# Antibody mutations at a helix and loop site on polyhydroxyalkanoic acid synthase

The site examined on this alphaproteobacterial polyhydroxyalkanoic acid synthase posed two chemical problems. A helical region offered hydrophobic side chains flanked by positive charges, while neighbouring loops and strands offered polar backbone groups, which are costly to bury without hydrogen-bond partners. An antibody Fv had to accommodate both. All structures and binding effects described here were calculated and would need experimental testing.

Target sequence: MAKPLVVVIPHQLGLAEAHRRLDGGIGEAKALLQKAGLSMADASWEGERLSFVVGALNQKVDGHIDVAEDTVRVEVNLPRILSLFASKVQQVIGHNGTKLLTKK

Starting Fv: VH: EVQLVQSGAEVKKPGSSVKVSCKASGGTFRKSYINWVRQAPGQGLEWMGGIFLIDGGTNYAQKFQGRVTITADESTSTAYMELSSLRSEDTAVYFCARLDADGPLGIIIWGQGTMVTVSS VL: QSVLTQPPSASGTPGLRVTISCSGSSSNIGAQTVNWYQHLPGTAPKLLIHSDYIRPSGVPDRFSGSKSGTSASLAISGLQSEDEADYYCAAYDNSLDADVFGGGTKLTVL

Computed backbone of the complex, before any changes:
Amino acid sequence: MAKPLVVVIPHQLGLAEAHRRLDGGIGEAKALLQKAGLSMADASWEGERLSFVVGALNQKVDGHIDVAEDTVRVEVNLPRILSLFASKVQQVIGHNGTKLLTKK
Amino acid sequence: EVQLVQSGAEVKKPGSSVKVSCKASGGTFRKSYINWVRQAPGQGLEWMGGIFLIDGGTNYAQKFQGRVTITADESTSTAYMELSSLRSEDTAVYFCARLDADGPLGIIIWGQGTMVTVSS
Amino acid sequence: QSVLTQPPSASGTPGLRVTISCSGSSSNIGAQTVNWYQHLPGTAPKLLIHSDYIRPSGVPDRFSGSKSGTSASLAISGLQSEDEADYYCAAYDNSLDADVFGGGTKLTVL
């Protein structure tokens, strides 16, 4: 396992609101992933960590999102074949995460 | 337009080696994973191995470890698969296939196939 | 012998539905996702389904995939004569550290 892909998204929502927005956004995230040709099989919370599994080609990709008072940290364990797409993944996570976690 | 064009058919004797070429056009060659799949007559598909062009890293199916070598030449945008110590059961059509980092995830570009016949 | 098990043949009636099964193990289908390929004689294989059920652009929606446990299934509805082909399931196997294929299913449209 090479190093995970990490995206850190700052926010000013506080933990409870950031958690609620992430939870409320799971459905839209699944739809966006499917539009990009990916599947999302599982997503579940354990405390302030949202664990997920995404299918891509013939691989399962796991990761988690850790919610804190002023940041959200997304960690994705990309198999080597899928690391070809790491830049696209980082950009999509950063863009959509920032959009979701911006006030209003 | 992304394309893969493979070298022509070959007839080889047992114990010899074959080197099949796979020339890529379109896209960015260094941003590709190129791998090889074969199909013997009357048989199913069999994955052989692949190469990450950014760093030259290879992975091989255990069955072919020690007999297969996959290489690439960036100056000619060409990948190669060399299979040594050929046996009659290595008679097959050999395909190269390309996954391009700049392309859609669900799009795999295939070469036209190269028939390799191993006979005495 | 293939690591993934498929029936060697299947048949279907035009306009109806056919399914093709694929049986694997906890080290492949149970741990990873499944691709399906269509292979017409004299051509390169074509990816029909990836990630268990995702159709790449250009694949008709009459093709669908599903998975339960260590088994996967390809379904073809509204069967057409041009669907007559060989169909292969494929997965990554964690124990072998390799892609593995099923033995293929020859589909005949009657």

Antibody residues carry the prefix H: (heavy) or L: (light) and are numbered sequentially along each chain; target residues have no prefix. Initially, the heavy chain covered mainly the helical region from Arg80 to Lys88, and the light chain covered Gly37 to Ser39 and Gly55 to Lys60. Each mutant was built from, and compared with, the best design so far, the incumbent.

## H:Leu105→Ile + L:Thr33→Ile + L:Asp99→Thr

Computed binding went down. In CDR-L1, L:Ile33 touched more of the target but could not make threonine's hydrogen bonds to the Leu57 and Gln59 backbone. In CDR-H3, H:Ile105 lost Ala56 and Leu57 while reaching Lys88, and in CDR-L3, L:Thr99 lost the bond to Asn58. The added packing apparently did not repay these losses.

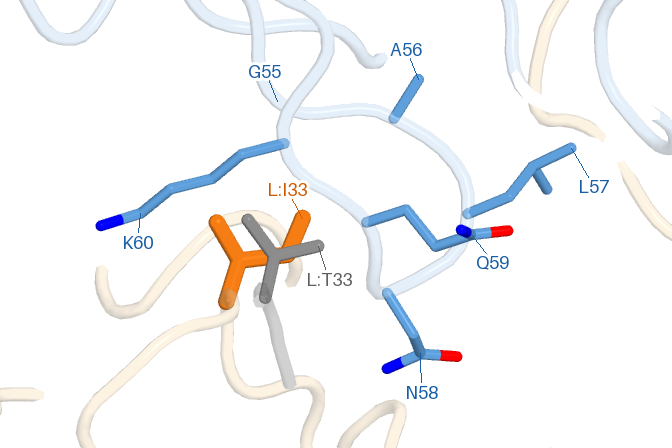
L:Thr33→Ile beside Gly55 to Lys60, with the old side chain gray, the new one orange and target residues blue. Throughout, dashed lines are the polar contacts of just the one model drawn; the text follows the consensus of the predictions, so the two can differ.

## H:Asp102→Tyr + L:Thr33→Ile + L:His50→Tyr

Predicted affinity fell sharply, and no reliable complex was modelled. L:Thr33 and the framework residue L:His50 had both hydrogen-bonded to the Leu57 backbone, whereas H:Asp102 had only grazed Lys88. Disturbing two partners of one loop may have been too costly.

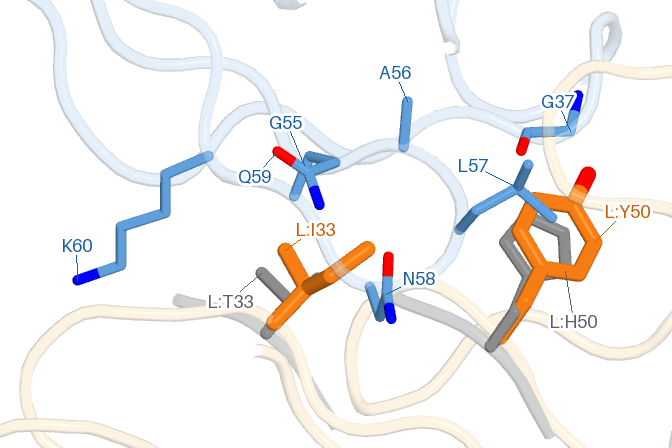
L:Thr33→Ile and L:His50→Tyr overlaid on the earlier pose, near Gly37 and Gly55 to Lys60.

## H:Gly103→His + L:Ala91→Val

The calculation favored this pair, which became the incumbent. H:His103 kept glycine's backbone hydrogen bond to Lys88, and L:Val91, like alanine, only brushed Asn58. These unchanged contacts did not explain the gain.

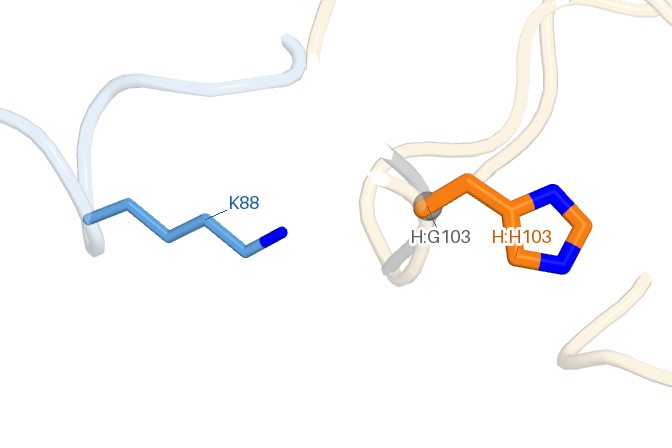
H:Gly103→His beside Lys88.

## L:Ala31→Ile + L:Ile54→Val + L:Tyr92→Ser

Computed binding dropped steeply. The shorter L:Val54, in CDR-L2, kept Gly37 and Ser39 but lost Leu38, and L:Ser92 gave up the aromatic ring that had rested against Gln59. Position L:31 stayed marginal to Lys60, so the two truncations were the likelier cause.

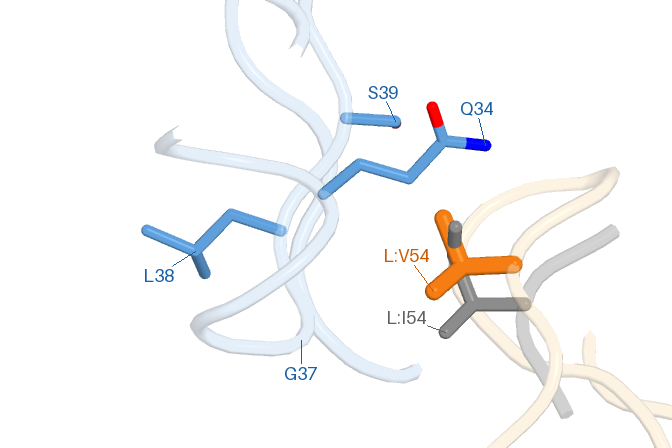
L:Ile54→Val near Gln34, Gly37, Leu38 and Ser39.

## H:Leu105→Phe + L:Ala31→Arg

This mutant was disfavored by the calculation. H:Phe105 retained leucine's contacts with Leu38, Ala56, Leu57 and Phe85 and added Leu82, but L:His50 lost its bond to the Leu57 backbone. The ring may have crowded the loop, or L:Arg31, though scarcely in contact, may have repelled Lys60.

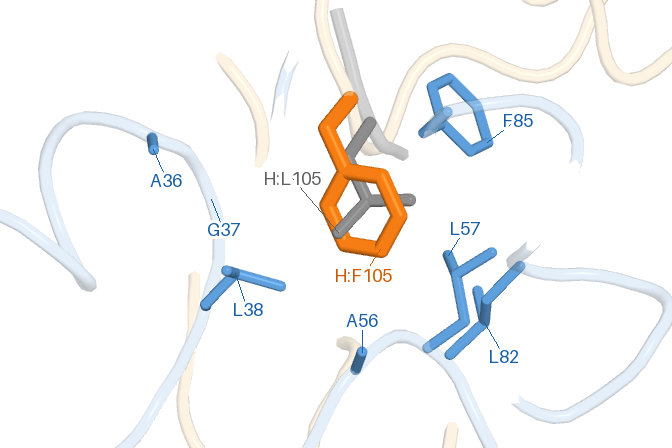
H:Leu105→Phe among Leu38, Ala56, Leu57, Leu82 and Phe85.

## L:Thr33→Ser + L:Pro56→Ser + L:Asp99→Thr

Predicted affinity rose, and all three mutations were carried forward. L:Ser33 lay against Asn58 and Gln59, keeping the hydrogen bond to the Gln59 backbone but not to Leu57. This time L:Thr99 preserved the bond to Asn58, while position L:56 still made no steady contact.

Nearby, L:Ser51 exchanged its Gly55 contacts for hydrogen bonds to Gly37 and Ser39, L:Asn35 gained contact with Leu57, and L:His50 lost its bond to that residue. The smaller serine may have let the light chain settle differently, although no mutation was isolated.

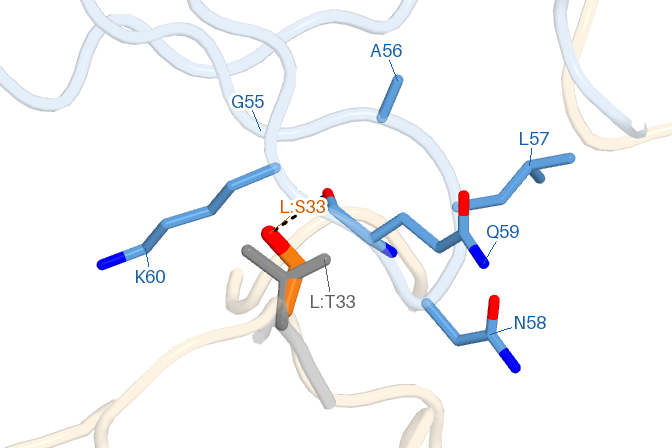
L:Thr33→Ser beside Gly55 to Lys60.

## H:Tyr33→Thr + H:Ala101→Leu + L:Ser33→Phe

The calculation strongly disfavored this combination and found no dependable binding mode. The mutations removed the CDR-H1 ring that had covered Ile81, enlarged the alanine against Leu84, and replaced the hydroxyl bonded to Gln59 with a bulky ring. Any of these could have spoiled the fit.

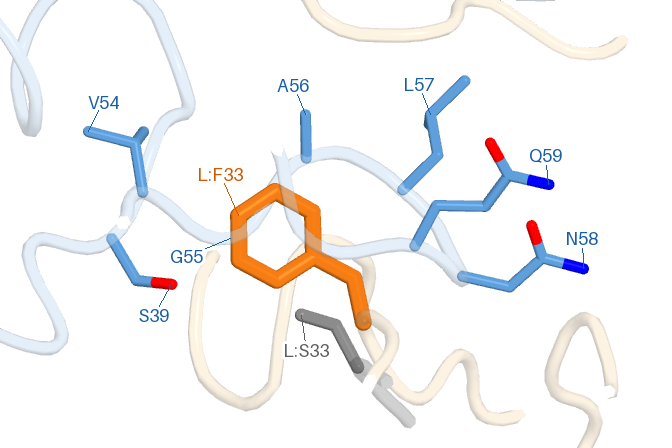
L:Ser33→Phe overlaid on the earlier pose, near Ser39 and Val54 to Gln59.

## H:Asp55→Leu + H:Gly106→Ala + L:Ser33→Ala

Computed binding went far down, and the antibody adopted a different pose. In CDR-H2, H:Leu55 met Leu82 and Phe85 in place of aspartate's salt bridge with Arg80. L:Ala33 lost the Gln59 bond and only skimmed Lys60, while position H:106 remained peripheral. Removing two polar anchors plausibly allowed the shift.

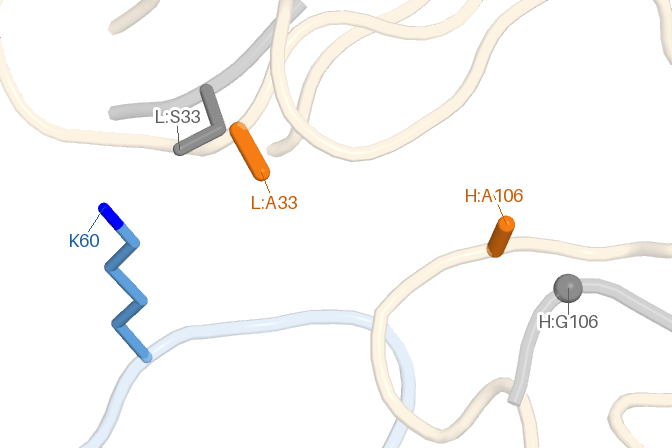
L:Ser33→Ala and H:Gly106→Ala with Lys60, the old binder overlaid on the new pose.

## H:His103→Glu + L:Ser33→Trp

Predicted affinity fell heavily, leaving the pose uncertain. Glutamate might have complemented Lys88, which H:His103 had bonded through its backbone, but tryptophan was probably too large for serine's place against Asn58 and Gln59.

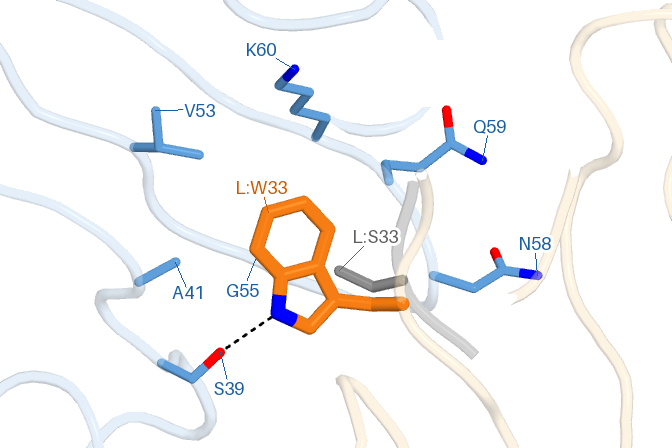
L:Ser33→Trp near Ser39, Gly55, Asn58, Gln59 and Lys60.

## H:Tyr33→Phe + H:Phe52→Trp

Although both positions stayed aromatic, computed binding declined sharply and no convincing complex emerged. Both original rings had contacted Ile81, and H:Phe52 also met Arg80. The larger indole may have fitted poorly, or the tyrosine hydroxyl may have had a role the contacts did not reveal.

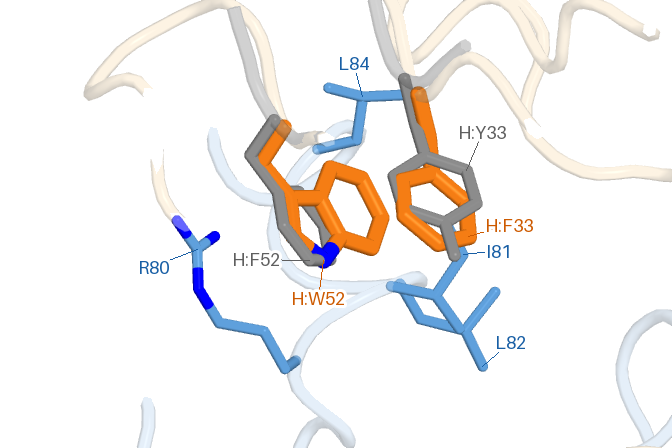
H:Tyr33→Phe and H:Phe52→Trp overlaid on the earlier pose, near Arg80, Ile81, Leu82 and Leu84.

## H:Gly106→Ile + L:Gln32→Tyr + L:Ser51→Lys

These mutations were strongly disfavored, and the antibody could not be placed reliably. L:Ser51 had hydrogen-bonded to Gly37, Ser39 and Leu57, L:Gln32 had bonded the Lys60 backbone, and H:Gly106 had sat at the edge of Leu57. Larger side chains probably obstructed this close approach to the target's main chain.

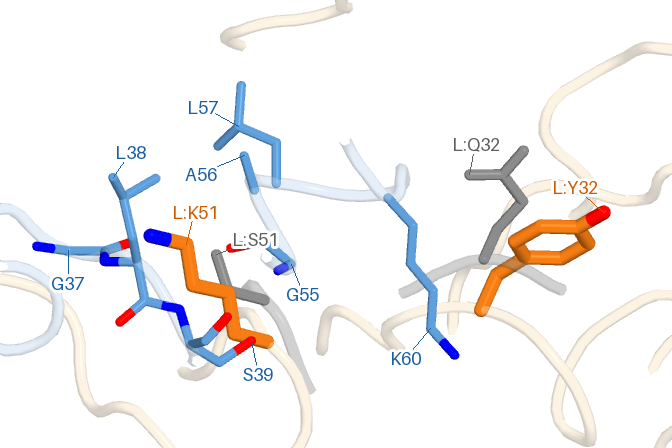
L:Ser51→Lys and L:Gln32→Tyr overlaid on the earlier pose, near Gly37, Ser39, Leu57 and Lys60.

## H:Asp55→Asn + H:Leu99→Trp + H:Ala101→Thr

A large fall in predicted affinity followed, with no trustworthy pose. Asparagine removed the charge that had paired with Arg80. Tryptophan may have overfilled leucine's space among Leu57, Ile81, Leu84 and Phe85, while threonine added a polar branch beside Leu84.

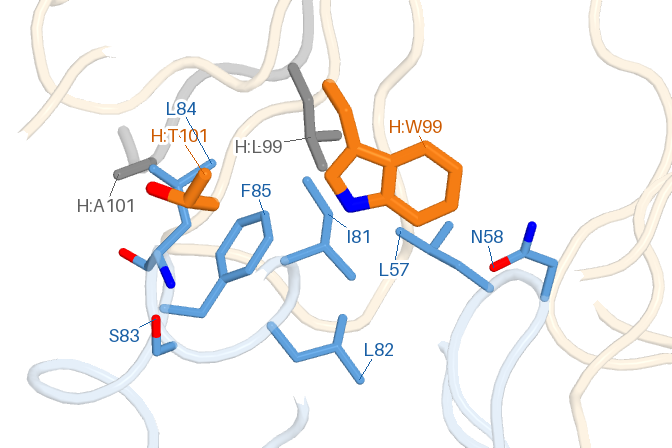
H:Leu99→Trp and H:Ala101→Thr overlaid on the earlier pose, near Leu57, Ile81, Leu84 and Phe85.

## H:His103→Trp + H:Pro104→Gln + L:Ser51→Ile

Computed binding went down greatly, and the binding mode was unresolved. Isoleucine removed the L:Ser51 hydroxyl from a pocket of backbone groups. The other mutations, both near Lys88, may have reshaped CDR-H3, particularly through loss of proline's rigidity.

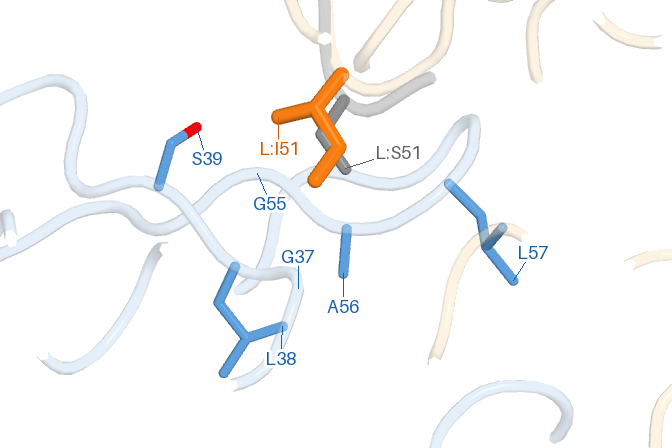
L:Ser51→Ile between Gly37 to Ser39 and Gly55 to Leu57.

## H:Leu99→Lys + L:Ser33→Tyr + L:Ala90→Tyr

The calculation weighed heavily against this mutant and gave no credible complex. Lysine put a charge where leucine had met the hydrophobic patch. The tyrosines replaced small residues, one against Asn58 and one at its fringe, and probably crowded that loop.

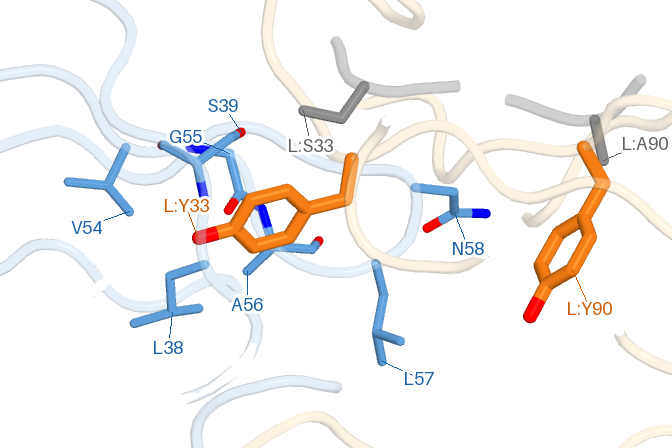
L:Ser33→Tyr and L:Ala90→Tyr overlaid on the earlier pose, near Leu38, Ser39 and Val54 to Asn58.

## H:Tyr33→Met + L:Val34→Trp

Predicted affinity dropped markedly, without a well-defined pose. Flexible methionine replaced the ring against Ile81. L:Val34 had hardly reached Leu57, so tryptophan there may have acted by distorting the light chain itself.

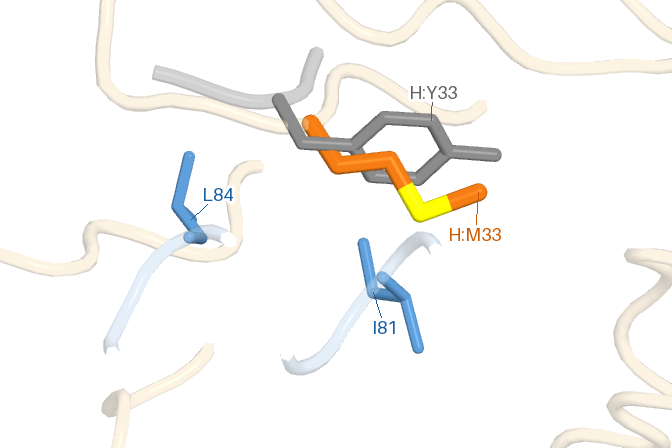
H:Tyr33→Met overlaid on the earlier pose, near Ile81 and Leu84.

## L:Ala90→Met + L:Tyr92→Leu

Computed binding fell substantially. L:Met90 gained contact with Asn58, but L:Leu92 lost tyrosine's packing against Asn58 and Gln59 and its main-chain hydrogen bond with Asn58. H:Leu105 also lost Ala56. As with serine earlier, the result suggested a need for the ring at L:92.

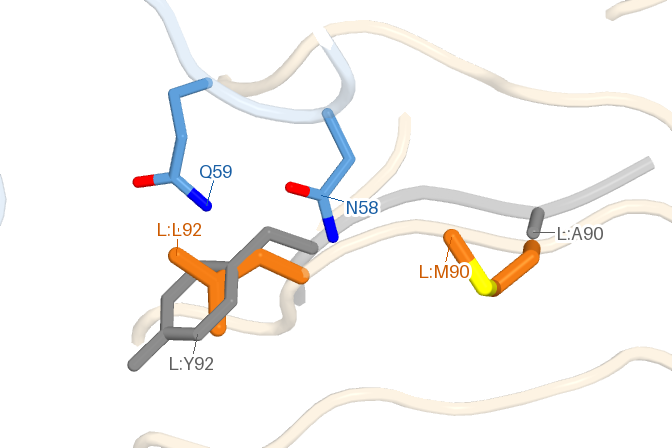
L:Ala90→Met and L:Tyr92→Leu beside Asn58 and Gln59.

## H:Leu99→Phe + H:His103→Gln

This pair was strongly disfavored by the calculation. H:Phe99 kept Leu57, Ile81 and Leu84 but lost Phe85, H:Gln103 lost the backbone bond to Lys88, and H:Leu105 lost Ala56. CDR-H3 appeared to sit less snugly, though either mutation could have been responsible.

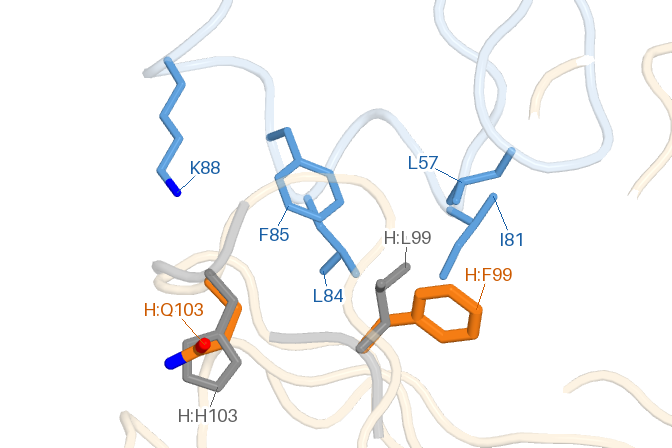
H:Leu99→Phe and H:His103→Gln near Leu57, Ile81, Leu84, Phe85 and Lys88.

## The final design and the preferences of the site

The best design carried H:Gly103→His + L:Thr33→Ser + L:Pro56→Ser + L:Ala91→Val + L:Asp99→Thr. Its predicted binding was far better than that of the starting Fv, with moderate confidence in the modelled interface.

Final Fv: VH: EVQLVQSGAEVKKPGSSVKVSCKASGGTFRKSYINWVRQAPGQGLEWMGGIFLIDGGTNYAQKFQGRVTITADESTSTAYMELSSLRSEDTAVYFCARLDADHPLGIIIWGQGTMVTVSS VL: QSVLTQPPSASGTPGLRVTISCSGSSSNIGAQSVNWYQHLPGTAPKLLIHSDYIRSSGVPDRFSGSKSGTSASLAISGLQSEDEADYYCAVYDNSLDATVFGGGTKLTVL

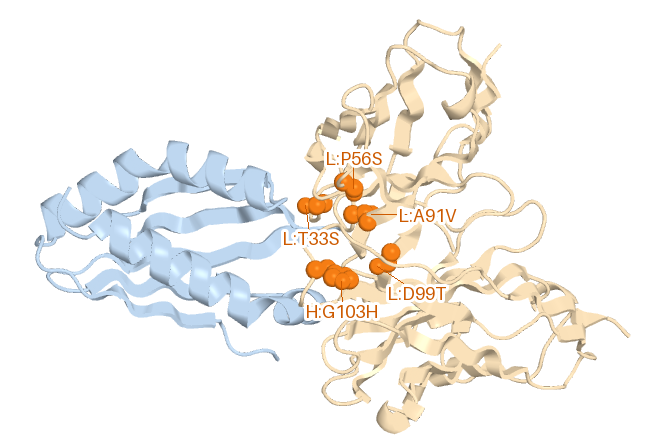
The final complex, with the target pale blue, the binder pale orange and side chains that differ from the start as orange spheres.

Because mutations came in groups, preferences at single positions remained inferences. On the hydrophobic face, the predictions favored leucines at H:99 and H:105, together covering Leu38, Leu57, Ile81, Leu84 and Phe85, with H:Tyr33 and H:Phe52 against Ile81. At the charged margins, they favored a carboxylate at H:55 for Arg80 and backbone hydrogen bonds from H:Ala101 and H:His103 to Lys88.

Along the loops, they favored small hydroxyl side chains at L:33 and L:51 to meet the target backbone, supported by L:Gln32 at Lys60, L:Thr99 at Asn58, L:Tyr92 against Asn58 and Gln59, and L:Ile54 against Leu38. The changes to avoid, by these predictions, were bulky or nonpolar replacements for the two serines, extra bulk or charge in the hydrophobic patch, loss of the salt bridge, and trimming of the contacting rings.